# Substitutions in a minibinder against a Streptomyces ATP-binding protein

Target, an ATP-binding protein from Streptomyces: MSETGQSWRLAFQAHPAEAHRVRAWAGTRVPHPDAAQVANELFLSVLGSGSPTIEMTLSTAGPRTQVVAAGSMELSVLHSHGPGSLIVNALSSQSGLNTDGQGVWALLTEKDKT

Starting binder, 76 residues: PTVEELYRRAERLEPRIRRAVYRNLKVVEDMEEWLEEVKYGDVDLSPEEKEEEIRFLEEAIPLYMDFLDRYIGERR

Computed backbone of the complex, before any changes:
Amino acid sequence: MSETGQSWRLAFQAHPAEAHRVRAWAGTRVPHPDAAQVANELFLSVLGSGSPTIEMTLSTAGPRTQVVAAGSMELSVLHSHGPGSLIVNALSSQSGLNTDGQGVWALLTEKDKT
Amino acid sequence: PTVEELYRRAERLEPRIRRAVYRNLKVVEDMEEWLEEVKYGDVDLSPEEKEEEIRFLEEAIPLYMDFLDRYIGERR
């Protein structure tokens, strides 16, 4: 009973210097070992949209952890092809665009053994 | 290539694509500036945080530049 909420939300300035704070925030909120790195890469993906601030959301439900990065501008056409998307795809079970096209999300579950 | 070279090469791209490339090049420029600040500036980071951040930026910058270089080269 160390955690009562199912989600956490925090806004960051849209600058690479904030990335280490995003990683620390994610790593101290949820137990998934890849959450900090996924949060980092989603944050960087939204930086490319030109949004002035980026709202990060973490959510948990049982073994599942969801990470969301949301801006105020439509994501660039490059978000799905950049190096961050490769990292997110390798570490998450699912990922996609937010409904408004201004952010990205990733779903983390227990790692598969294959 | 340099960031300046990629800006020049991107000038000929379709406007929507060019704007996207320019935004991502701006991110790389901001990463480069932050890296200099972490290495040589007076930043509010512990030694361990500085080491981690330098490692992150030194890996990320060339990865993003290589991606942008290839992406621009693949456009007709």

The target's site is largely helical. It offers nonpolar surface at Pro16, Ala17, Leu44, Leu47, Leu78 and Pro83, alongside a polar patch formed by His20, Arg23, Gln37 and Asn40. The binder meets it with helices 2 and 3 and the loop between them.

All structures and effects on binding described here come from computation, with no experiment behind them. Each candidate is made from, and compared with, the best design so far, called the parent.

## 1. p.Val27Ser

Does p.Val27Ser affect how the binder binds the target?

Result: It seems to: predicted binding weakens sharply. The parent's Val27, in helix 2, rests against target Leu47. With serine, no reliable binding arrangement emerges, probably because a small polar group cannot replace that hydrophobic contact. Valine stays.

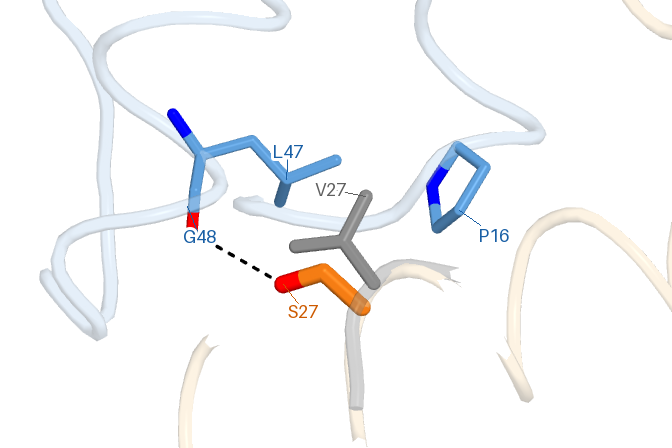
The p.Val27Ser site, with the old side chain gray, the new one orange, and target Pro16, Leu47 and Gly48 blue. In every panel, a dashed line is a polar contact in that particular model; the discussion ignores those that don't recur across predictions.

## 2. p.Asp30Glu

How does p.Asp30Glu look for binding?

Result: Poor; modelled binding deteriorates, and the parent stands. Both acids lie against target His15 and Pro16 from helix 2, so the contacts do not explain why the longer side chain fares worse.

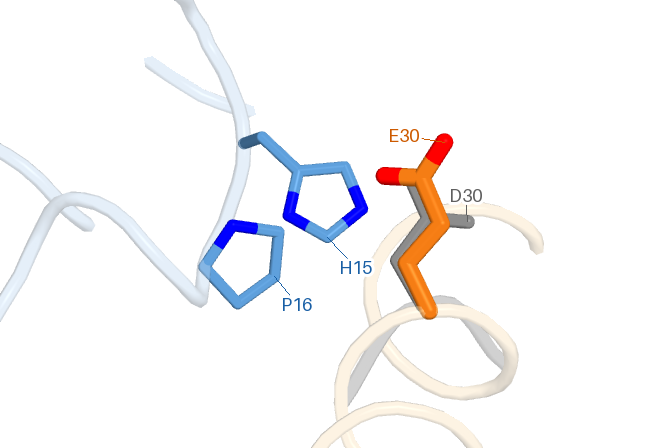
The p.Asp30Glu substitution beside target His15 and Pro16.

## 3. p.Asn24Ile

What is the call on p.Asn24Ile: keep, cut, or indifferent?

Result: Cut; predicted binding worsens. Asn24 in binder helix 2 only grazes target Gly48 and Leu78, whereas isoleucine settles against Leu78 and His79. Hydrogen bonds to target His79 and Ser49 appear elsewhere, but binder Phe67 loses target His81. The branched side chain may shift the fit unfavorably despite the added contacts.

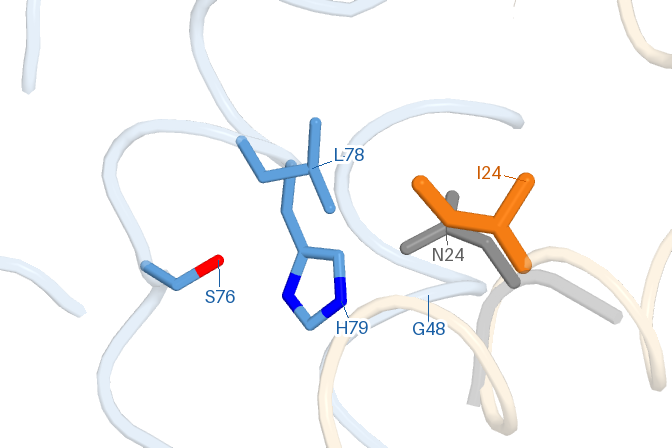
The p.Asn24Ile substitution among target Gly48, Ser76, Leu78 and His79.

## 4. p.Asp30Val

Consider p.Asp30Val. Does it raise, lower, or preserve binding?

Result: It greatly lowers predicted binding and is dropped. Binder Asp30 touches target His15 and Pro16, while valine leaves the binder's placement uncertain. Since glutamate also falls short, the position may need both aspartate's polarity and its short reach.

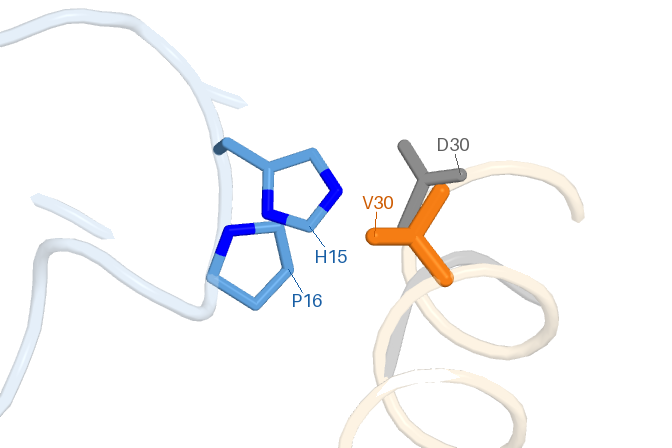
The p.Asp30Val candidate laid onto the parent's pose, near target His15 and Pro16.

## 5. p.Trp34Ser and p.Glu52Tyr

Do p.Trp34Ser and p.Glu52Tyr together affect binding?

Result: Apparently so: computed binding is far weaker, and neither is kept. In the parent, Trp34 of helix 2 covers target Ala17, and Glu52 of helix 3 forms a salt bridge with target Arg23. The candidate has no dependable pose, which could reflect the missing ring, the missing charge, or both.

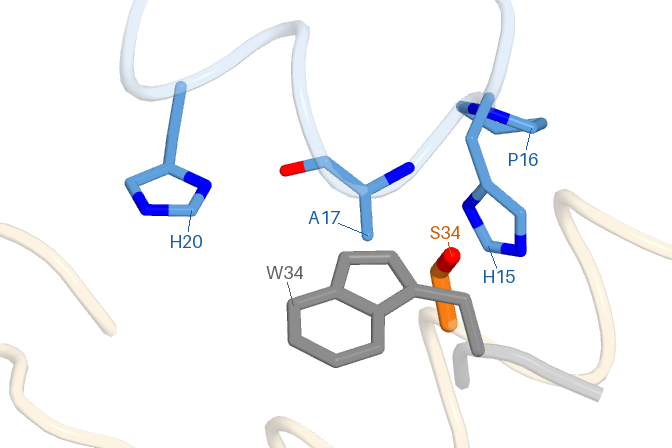
The p.Trp34Ser substitution with target His15, Pro16, Ala17 and His20.

## 6. p.Arg23Gly and p.Phe56Arg

How does the pairing of p.Arg23Gly and p.Phe56Arg look?

Result: Promising: predicted binding improves, and this becomes the parent. In helix 2, binder Arg23 lies against target Gly48 and Ser49, while glycine scarcely reaches Gly48. In helix 3, position 56 trades phenylalanine's contact with target Asn40 for a hydrogen bond to Gln37 and packing against the target's Arg23.

Arginine may suit this polar patch even though it brings two positive charges close, but neither substitution can be credited alone.

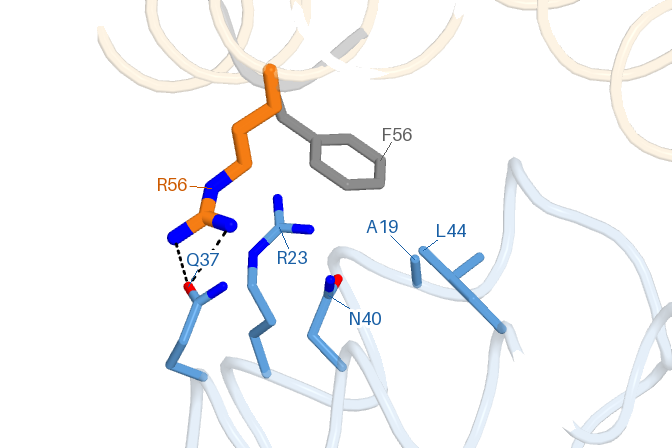
The p.Phe56Arg substitution among target Ala19, Arg23, Gln37, Asn40 and Leu44.

## 7. p.Phe67Trp

Keep, cut, or indifferent: where does p.Phe67Trp fall?

Result: Indifferent; modelled binding is about flat, so phenylalanine stays. From binder helix 3, either ring contacts target Leu78, His81, Gly82 and Pro83. The larger one finds no additional partner.

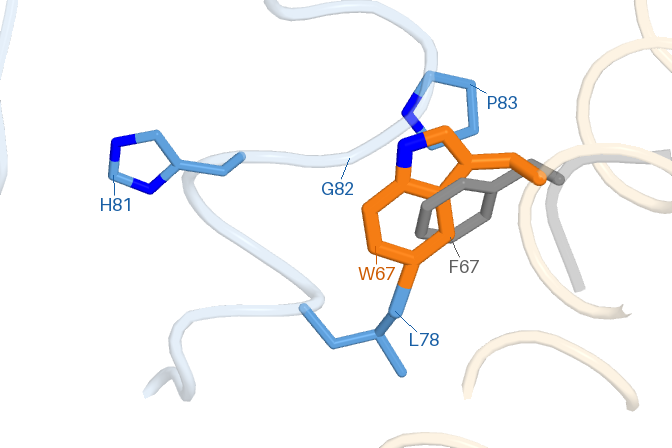
The p.Phe67Trp substitution beside target Leu78, His81, Gly82 and Pro83.

## 8. p.Met31Ile and p.Trp34Met

Consider p.Met31Ile with p.Trp34Met. Do they raise, lower, or preserve binding?

Result: They lower predicted binding steeply and are discarded. In the parent's helix 2, Met31 spans target Pro16 and Leu44, and Trp34 meets Ala17. Both replacements are hydrophobic, yet the candidate cannot be placed with confidence, suggesting that shape matters at one or both positions.

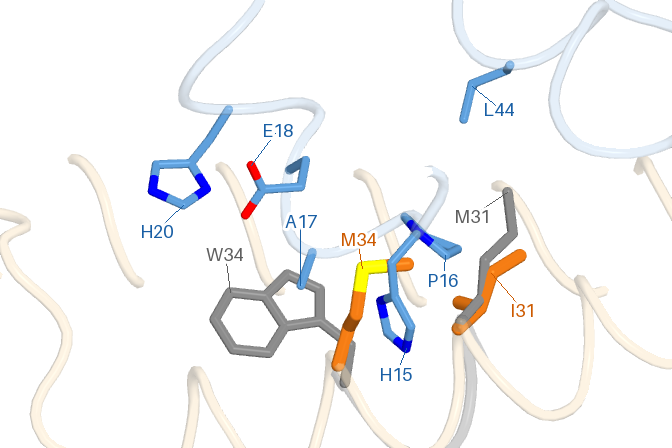
The p.Met31Ile and p.Trp34Met candidate laid onto the parent's pose, near target Pro16, Ala17, His20 and Leu44.

## 9. p.Tyr64Trp

Does p.Tyr64Trp change how the binder holds the target?

Result: It seems to: computed binding improves, and the substitution is carried forward. In this parent, Tyr64 of helix 3 contacts only target Pro83, while tryptophan reaches Leu44 too. Its broader ring plausibly bridges the two nonpolar residues. Elsewhere, binder Leu68 gains target Leu78, and binder Phe67 loses target His81.

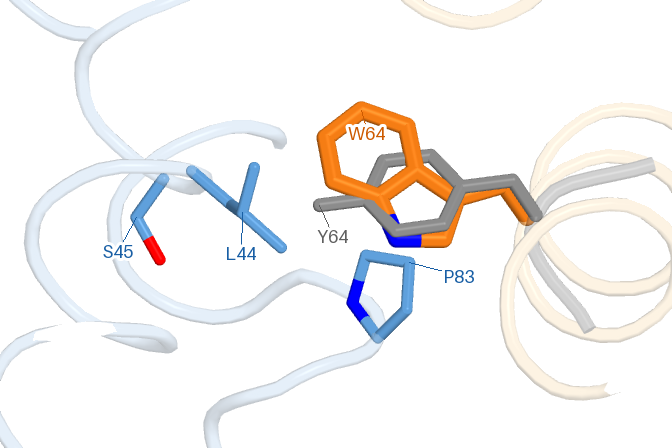
The p.Tyr64Trp substitution with target Leu44, Ser45 and Pro83.

## 10. p.Trp34Met

How does p.Trp34Met look on its own?

Result: Very poor; predicted binding deteriorates greatly, and tryptophan stays. Without the binder's ring over target Ala17, no convincing complex emerges. A flexible chain seems a poor replacement for that flat surface. This could account for candidate 8, leaving the effect of p.Met31Ile unknown.

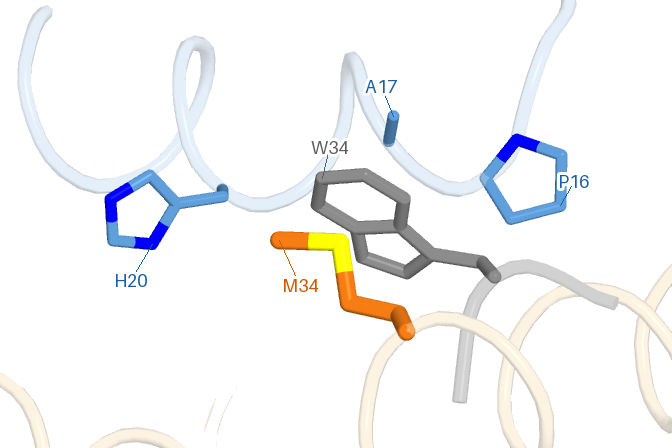
The p.Trp34Met substitution near target Pro16, Ala17 and His20.

## 11. p.Asn24Met

What is the verdict on p.Asn24Met: keep, cut, or indifferent?

Result: Keep; modelled binding improves, giving a new parent. Binder Asn24 touches target Leu78, and methionine adds His79 and Pro83. The backbone of binder Ala20 gains a hydrogen bond to target His79, and binder Glu52 regains its salt bridge with target Arg23, although binder Leu68 leaves target Leu78.

Isoleucine here fares worse on an earlier parent, so hydrophobicity alone seems insufficient. Methionine's longer, unbranched chain may be what fits.

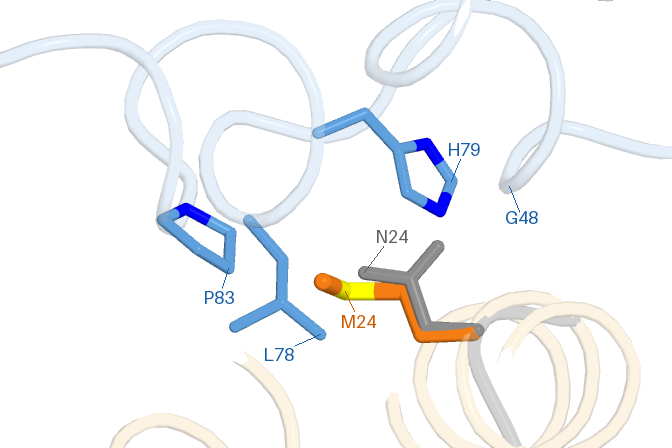
The p.Asn24Met substitution among target Gly48, Leu78, His79 and Pro83.

## 12. p.Trp34Leu

Consider p.Trp34Leu. Is binding raised, lowered, or preserved?

Result: Lowered, in the prediction, so the parent stands. Leucine keeps tryptophan's contact with target Ala17 and adds Pro16, but binder Met31 loses target Leu44. The large ring may help seat this stretch of helix 2 in a way that smaller side chains cannot.

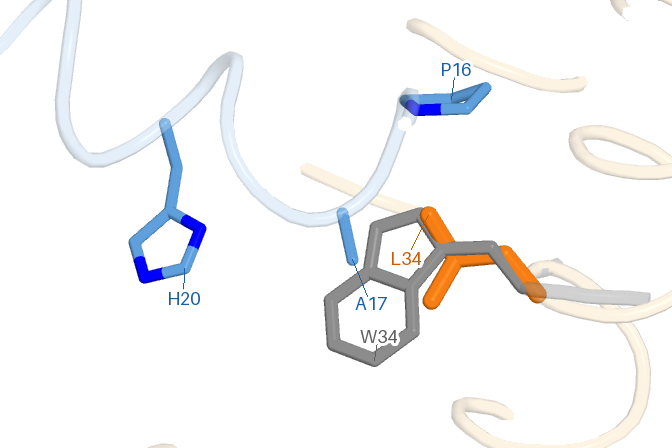
The p.Trp34Leu substitution beside target Pro16, Ala17 and His20.

## 13. p.Leu45Phe

Does p.Leu45Phe make a difference to binding?

Result: It doesn't appear to; predicted binding is much the same, and leucine stays. Either side chain reaches target His20 from the binder's loop. The salt bridge from binder Glu52 to target Arg23 disappears without an evident net cost.

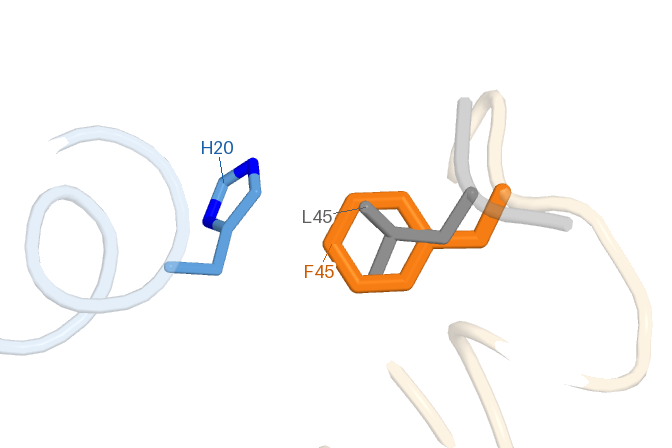
The p.Leu45Phe substitution next to target His20.

## 14. p.Ala20Ile

What is the outlook for binding with p.Ala20Ile?

Result: Poor; computed binding declines, and alanine is retained. In binder helix 2, packing against target Leu78 and His79 replaces Ala20's backbone hydrogen bond to His79. Binder Met24 also loses that histidine, so the extra bulk probably disturbs a close fit.

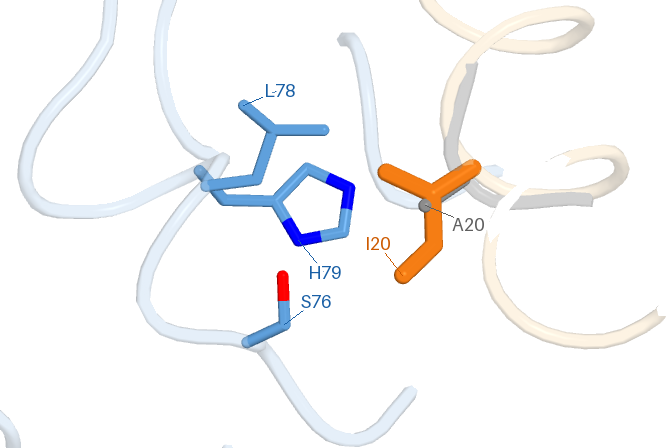
The p.Ala20Ile substitution with target Ser76, Leu78 and His79.

## 15. p.Arg56Trp and p.Phe67Val

What is the call on p.Arg56Trp with p.Phe67Val: keep, cut, or indifferent?

Result: Cut; predicted binding is far worse. In binder helix 3, Trp56 lies against target Ala19, Arg23 and Leu44, removing the close pair of like charges but also the hydrogen bond to Gln37. Binder Val67 keeps target Gly82 and Pro83 but falls short of Leu78.

Binder Ala20 also loses its hydrogen bond to target His79, and binder Met31 loses target Leu44. The disruption seems widespread and cannot be assigned to either substitution.

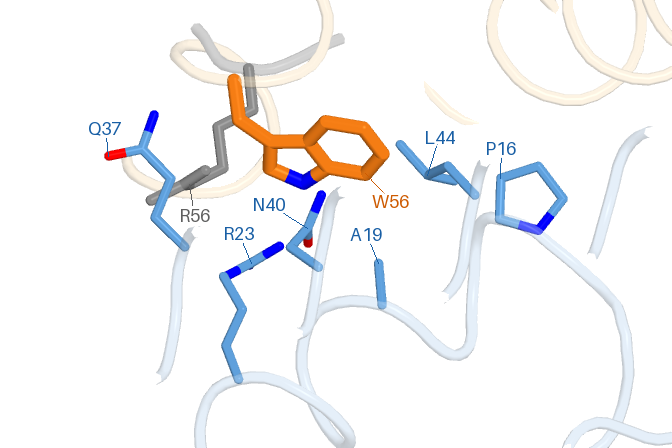
The p.Arg56Trp substitution among target Ala19, Arg23, Gln37, Asn40 and Leu44.

## 16. p.Arg16Lys and p.Tyr71Phe

Consider p.Arg16Lys with p.Tyr71Phe. Do they raise, lower, or preserve binding?

Result: They roughly preserve modelled binding and are not adopted. Neither residue at position 16 in binder helix 2 touches the target consistently. At position 71 in helix 3, both rings meet target Leu78, suggesting that tyrosine's hydroxyl adds little.

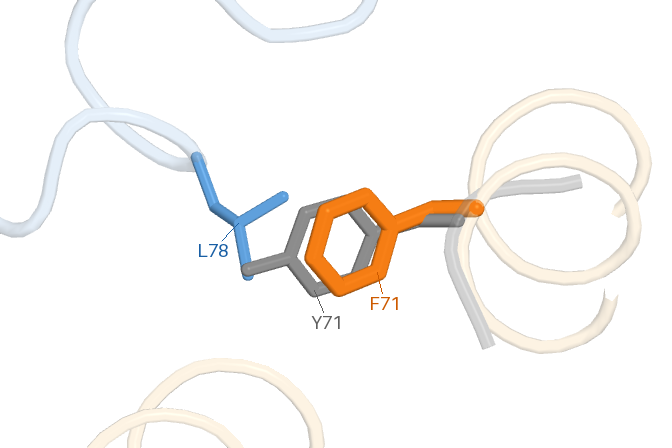
The p.Tyr71Phe substitution beside target Leu78.

## What does this target want from a binder?

The best design is candidate 11, carrying p.Arg23Gly, p.Asn24Met, p.Phe56Arg and p.Tyr64Trp. Its predicted binding is far better than the starting binder's, and its interface is modelled with confidence.

Final binder: PTVEELYRRAERLEPRIRRAVYGMLKVVEDMEEWLEEVKYGDVDLSPEEKEEEIRRLEEAIPLWMDFLDRYIGERR

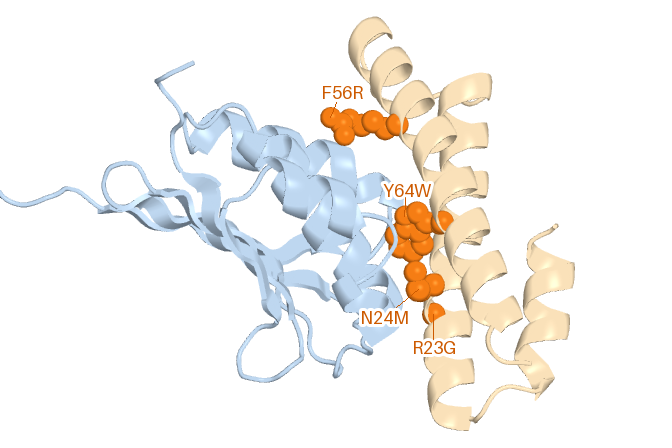
The whole final complex, with the target pale blue, the binder pale orange, and side chains that differ from the start as orange spheres.

The predictions favor a closely fitted helix 2 on the binder: nonpolar Val27 against target Leu47, short acidic Asp30 beside target His15 and Pro16, and the large ring of Trp34 over target Ala17. Binder Met31 links target Pro16 and Leu44, though it is never changed alone.

Around target Leu78, His79 and Pro83, they favor a small residue at binder position 20 and a long, flexible hydrophobe at 24. Tryptophan at 64 extends coverage to target Leu44, while binder positions 67 and 71 tolerate the alternative aromatic rings tried.

At the polar patch, the favored binder faces target Arg23 with Glu52 and Glu53, and accepts leucine or phenylalanine at 45 against target His20. Its Arg56 hydrogen-bonds to target Gln37, with a benefit seen only alongside binder Gly23.

The predictions argue against serine at binder position 27, glutamate or valine at 30, smaller side chains at 34, and isoleucine at 20 or 24. Added contacts do not guarantee improvement, since a substitution can also disturb how the rest of the binder sits.